The target is a ferredoxin from Actinomycetes.

Target sequence: MAPQGMTKAVMDRAITDALECLRICEETLSYCLHQGGRHVEAEHIKLMVDCAAICRTAAAFMARGSRFNAEISRICAQICQACAVDCAQFSGDEQMMRCAEQCRRCADSCTQMAAVAV

Starting minibinder sequence: GPNVRKGFKQPPDSFVVLAQVIVDQFELTQDVEYLDLAVEALEAAIEGYAEIGNGEANAGRAAALARLAEVKAYRDREKREQRRRNGDA

Folding the sequences together gives this model.
């Protein structure tokens, strides 16, 4: 078990990364919907929506000290990793690359959060 | 008429799914711009069904037209409610 102060620092980082991931996923979702074409392929859009939704929920669970933080962090990490891979396929699209990087950062933070949760 | 597909085609059924995802996003965020985007998605579905033109596509087009009317009414009501809360009238 990480020391109590280490666990709080890991959790605070995960909350920060999840909230930023929520913000950029919402911005990127609107961007995709206005771009049309491949950006509005149904499976891509559903994954973006799922990623925003899980980041919002995971941040709230962590903020209130939920006993389910390990579980929610694991699923958040999985969804964010999938979203990062998906967004990264839009080569040369700066908005999509920014989203992919933040989703990867959130996946890493949530993986660490799940590892330190009881 | 206008061509809302910008170099990417997907089946009209996929645009119907997209519209529902967008309406669900409105429910979560209360950002009424999503209802405008849902209208655009349903319009794309309707155009796609019309291009196919067979019996199954005609049924899909009729259902999408009915859904479009519902979403437009929902959007107009929500925009009016937002104006009332903001004092715009």

All structures and binding effects described here are computed predictions rather than measurements.

Round 1 makes the binder replacements Ser14→Asn and Gln25→Lys, which together are predicted to diminish binding sharply. In the binder's first helix, Ser14 only grazes target Ala42, while Gln25 hydrogen-bonds to target Glu26 and rests against Leu29. The variant cannot be placed reliably on the target, and the two effects cannot be separated. The starting design remains the current lead.

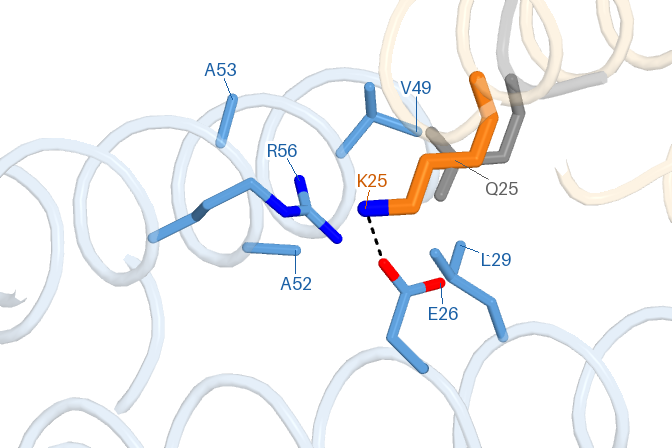
Gln25→Lys near target Glu26 and Leu29, with the old side chain gray, the new one orange and target residues blue. Throughout, dashed lines are the polar contacts of just the one model drawn; some don't hold up in repeat predictions, and the text doesn't count them.

Round 2 pairs Phe8→Leu with Gln10→Asp and is predicted to diminish binding. In the binder's opening loop, Phe8 lies against target Gly37, Arg38 and Glu41, and Gln10 hydrogen-bonds to the target backbone at Val40 and Ala42. The variant's pose is uncertain, leaving either replacement a possible cause, and the pair is dropped.

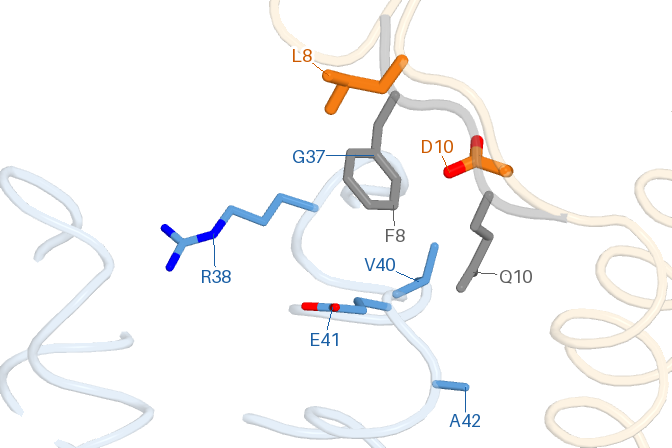
Phe8→Leu and Gln10→Asp, laid onto the earlier pose beside target Gly37, Val40 and Ala42.

In round 3, Phe8→Leu alone is predicted to boost binding. Leu8 keeps contact with target Gly37 and Glu41 and trades Arg38 for the nonpolar Val40. Binder Val4 gains a backbone hydrogen bond with target Gly37 and contact with Val40, and binder Lys6 bonds to the backbone of target Gln35, although binder Gln10 loses target Val40 and binder Leu37 loses target Leu33. The smaller side chain may help the loop settle. Leu8 enters the current lead, and the result implicates Asp10 in round 2.

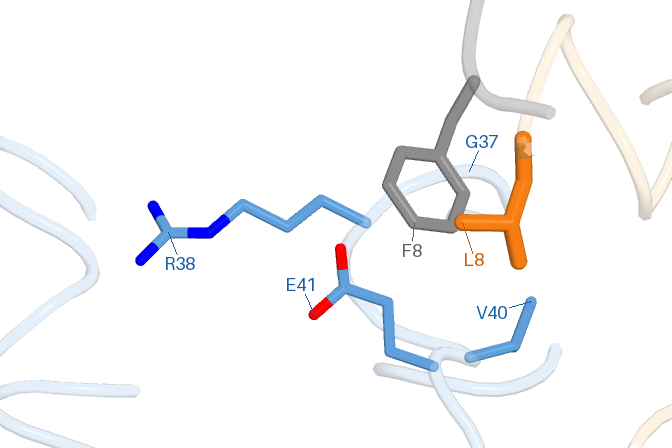
Phe8→Leu with target Gly37, Arg38, Val40 and Glu41.

Gln10→Leu, in round 4, is predicted to diminish binding greatly and is discarded. Leucine's side chain cannot reproduce the glutamine's hydrogen bond to the backbone of target Ala42, which may explain why no dependable pose emerges.

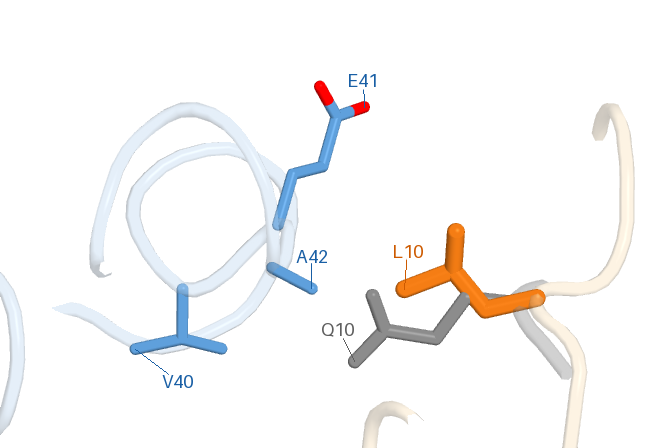
Gln10→Leu, laid onto the earlier pose beside target Val40, Glu41 and Ala42.

Round 5 combines Val21→Met and Gln25→Arg, a pair predicted to diminish binding steeply. Met21 keeps target Ile45 and Val49 but exchanges Leu29 for Lys46, which binder Val17 no longer contacts. Arg25 forms a salt bridge and a backbone hydrogen bond with target Glu26, giving up the glutamine's contacts with Ser30 and Leu33. Despite the charge pairing, one or both longer side chains may fit poorly, and neither is kept.

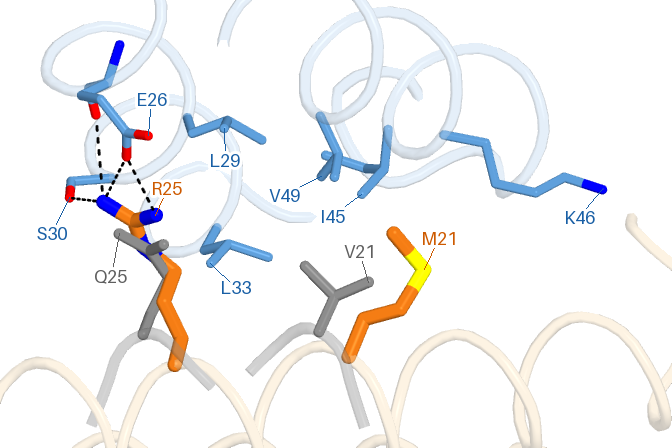
Val21→Met and Gln25→Arg with target Glu26, Leu29, Ile45 and Lys46.

Round 6 brings Val17→Tyr and Leu18→Ile to the first helix and is predicted to boost binding. Where valine met only target Lys46, tyrosine also covers Ala42 and Ile45, while Ile18 preserves contact with target Val40 and Ile45. Among other shifts, binder Gln10 regains its bond to target Val40, and binder Val21 exchanges target Val49 for Leu33. The ring's broader surface plausibly helps, but neither replacement is tested alone. Both join the current lead.

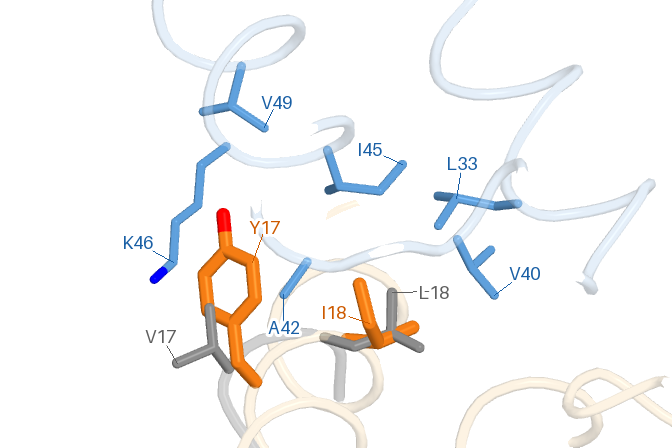
Val17→Tyr and Leu18→Ile with target Val40, Ala42, Ile45 and Lys46.

In round 7, Tyr34→Leu in the binder's second helix is predicted to boost binding. Leucine stays against target His34 but forfeits the tyrosine's hydrogen bond to Ser30, and binder Gln25 recovers contact with target Leu29. A compact nonpolar side chain may let the neighboring helix sit better. Leu34 is carried forward.

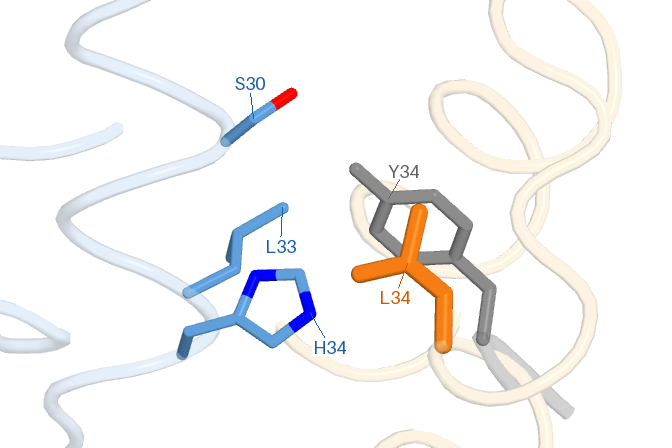
Tyr34→Leu with target Ser30, Leu33 and His34.

Round 8 tests Val21→Leu, which is predicted to diminish binding severely. Valine nestles among target Leu29, Leu33 and Ile45, whereas leucine only brushes Leu33, Ile45 and Val49. Binder Tyr17 also loses target Ile45, and binder Gln25 loses its contact with target Leu29 and its bond to Ser30. The extra bulk seems to hold the helix away from the target, and Val21 stays.

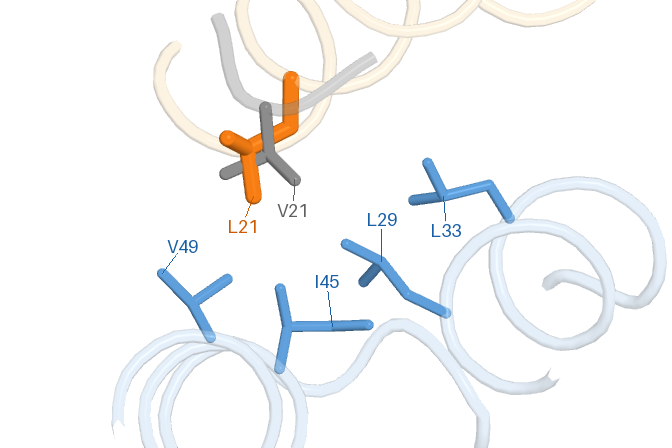
Val21→Leu with target Leu29, Leu33, Ile45 and Val49.

Tyr17→Trp and Ile18→Tyr, combined in round 9, are predicted to diminish binding greatly. In the current lead, Tyr17 lies on target Ile45 and Lys46, and Ile18 on target Val40 and Ile45. Larger rings might crowd this patch, but the variant yields no trustworthy pose to check, and it is set aside.

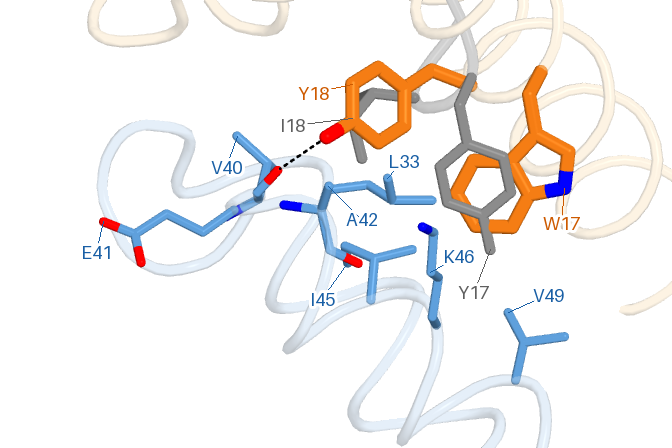
Tyr17→Trp and Ile18→Tyr with target Val40, Ile45 and Lys46.

Round 10 introduces Leu8→Asn and Gln10→Trp and is predicted to diminish binding sharply. The variant's placement is unresolved. Polar asparagine may be a poor substitute for leucine against target Gly37, Val40 and Glu41, and bulky tryptophan may be unable to copy glutamine's bonds to the target backbone. The current lead is unchanged.

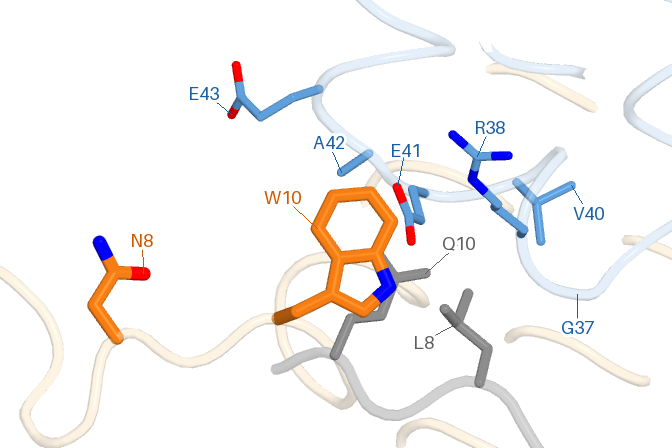
Leu8→Asn and Gln10→Trp, laid onto the earlier pose beside target Gly37, Val40, Glu41 and Ala42.

In round 11, Phe15→Trp and Leu37→Ile together are predicted to boost binding. Binder Phe15, in the first helix, has no consistent partner, whereas the larger tryptophan reaches target Val40. In the second helix, Ile37 contacts target His34 as leucine did. Added burial of Val40 is a plausible explanation, though the contributions are not separated. Both replacements pass into the current lead.

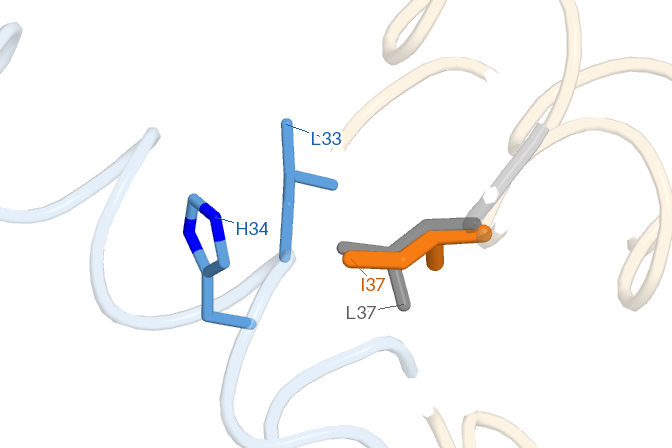
Leu37→Ile with target Leu33 and His34.

Gln10→Arg, the replacement in round 12, is predicted to diminish binding. Arginine leans on target Val40 and bonds to the backbone at Gly37 instead of Val40 and Ala42. Binder Lys6 loses its packing against target Gln35, and binder Leu8 parts from target Val40. The longer side chain apparently rearranges the loop, and Gln10 is retained.

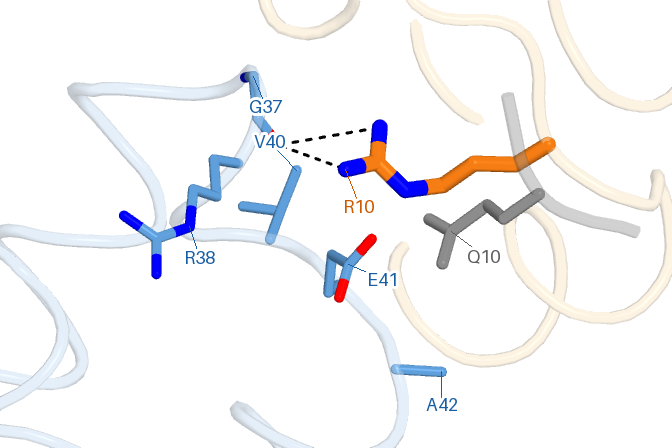
Gln10→Arg with target Gly37, Val40 and Ala42.

Round 13 couples Arg5→Tyr with Gln25→Asn and is predicted to diminish binding steeply. Binder loop position 5 only skims the target with either residue. Gln25 hydrogen-bonds to target Glu26 and Ser30 and lies against Leu29 and Leu33, whereas the shorter asparagine scarcely reaches Leu29. The loop also shifts, with binder Val4 losing target Gly37 and Val40. Either disturbance could be responsible, and the pair is dropped.

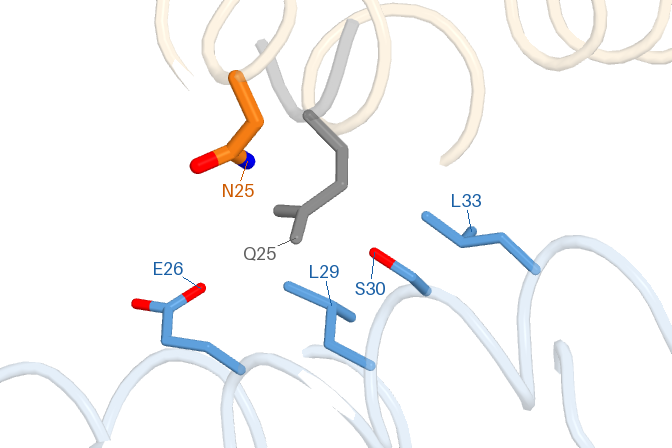
Gln25→Asn with target Glu26, Leu29, Ser30 and Leu33.

In round 14, Gln10→Pro with Ile18→Leu is predicted to diminish binding severely, and neither is kept. No reliable complex is obtained. Because Leu18 contacted target Val40 and Ile45 in earlier leads, suspicion falls more on proline, which stiffens the loop and has no side-chain group to bond to the target backbone, but this remains an inference.

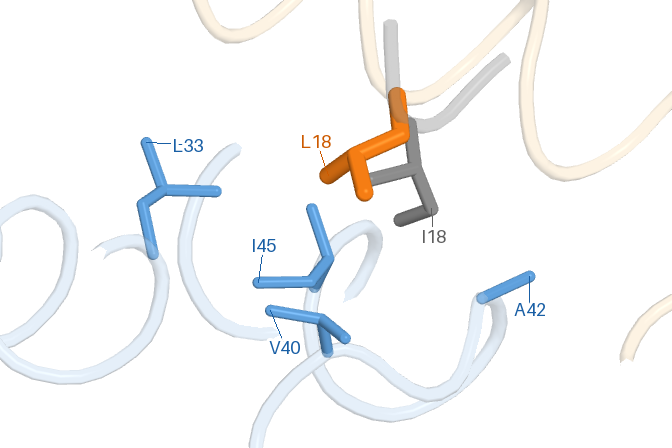
Ile18→Leu with target Leu33, Val40, Ala42 and Ile45.

Round 15 tests Gln10→Asp alone, which is predicted to diminish binding greatly. Aspartate keeps the backbone bond to target Ala42, loses that to Val40 and brings a negative charge close to Glu41. Shorter reach and repulsion probably both contribute, in agreement with round 2. The current lead keeps Gln10.

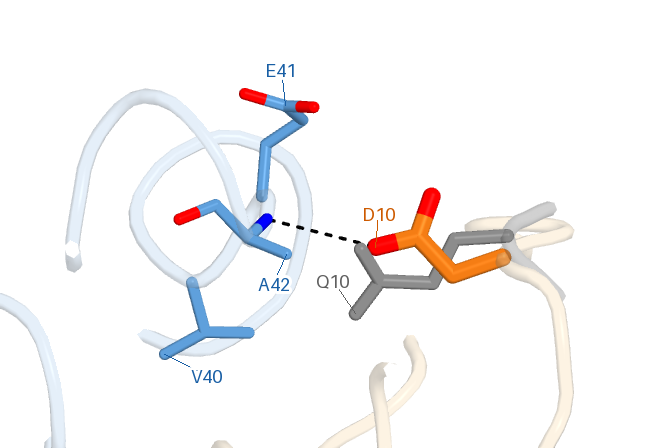
Gln10→Asp with target Val40, Glu41 and Ala42.

Ser14→Tyr and Gln25→Val, in round 16, are predicted to diminish binding sharply. Tyr14 takes over the hydrogen bonds that binder Gln10 made to the backbone of target Val40 and Ala42. Val25 still touches target Ser30 and Leu33 but cannot hydrogen-bond to Glu26 or Ser30. A new contact between binder Leu28 and target Glu26 evidently does not compensate, and the variant is set aside.

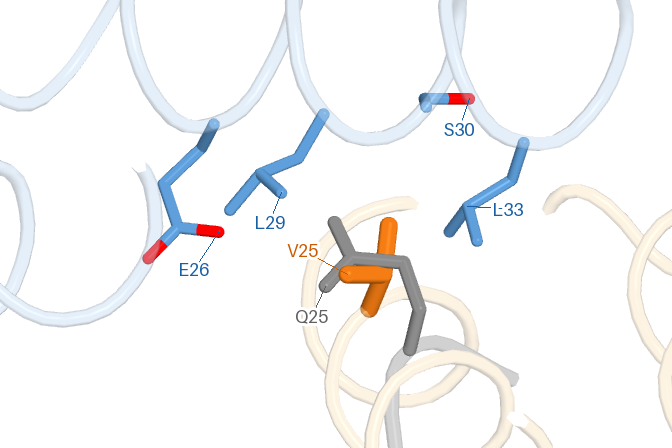
Gln25→Val with target Glu26, Leu29, Ser30 and Leu33.

The best design overall is the lead from round 11, carrying Phe8→Leu, Phe15→Trp, Val17→Tyr, Leu18→Ile, Tyr34→Leu and Leu37→Ile. Together these are predicted to boost binding greatly over the start, with a confidently modelled interface.

Final sequence: GPNVRKGLKQPPDSWVYIAQVIVDQFELTQDVELLDIAVEALEAAIEGYAEIGNGEANAGRAAALARLAEVKAYRDREKREQRRRNGDA

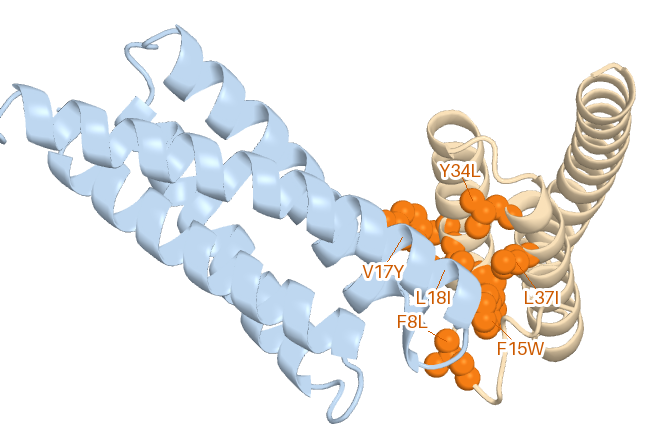
The whole final complex, with the target pale blue, the binder pale orange and side chains that differ from the start as orange spheres.

The predictions favor a binder that covers the target's nonpolar Leu29, Leu33, Val40 and Ile45 with closely fitted side chains. Binder Val4, Leu8, Trp15 and Ile18 surround target Val40, and the ring of binder Tyr17 spans target Ile45 and Lys46. A small, branched Val21 sits with Ile22 against target Leu33, while the binder's aliphatic Leu34 and Ile37 meet target His34. They also favor neutral glutamines as polar anchors, with binder Gln10 bonding to the target backbone at Val40 and Ala42, and binder Gln25 to target Glu26 and Ser30. The case for Gln10 is firmer, since Gln25 is only ever replaced alongside another residue. The predictions argue against extra bulk at binder position 21, enlarging Tyr17 and Ile18 together, placing an acidic residue at position 10 near target Glu41, and exchanging either glutamine for a shorter, charged or nonpolar side chain.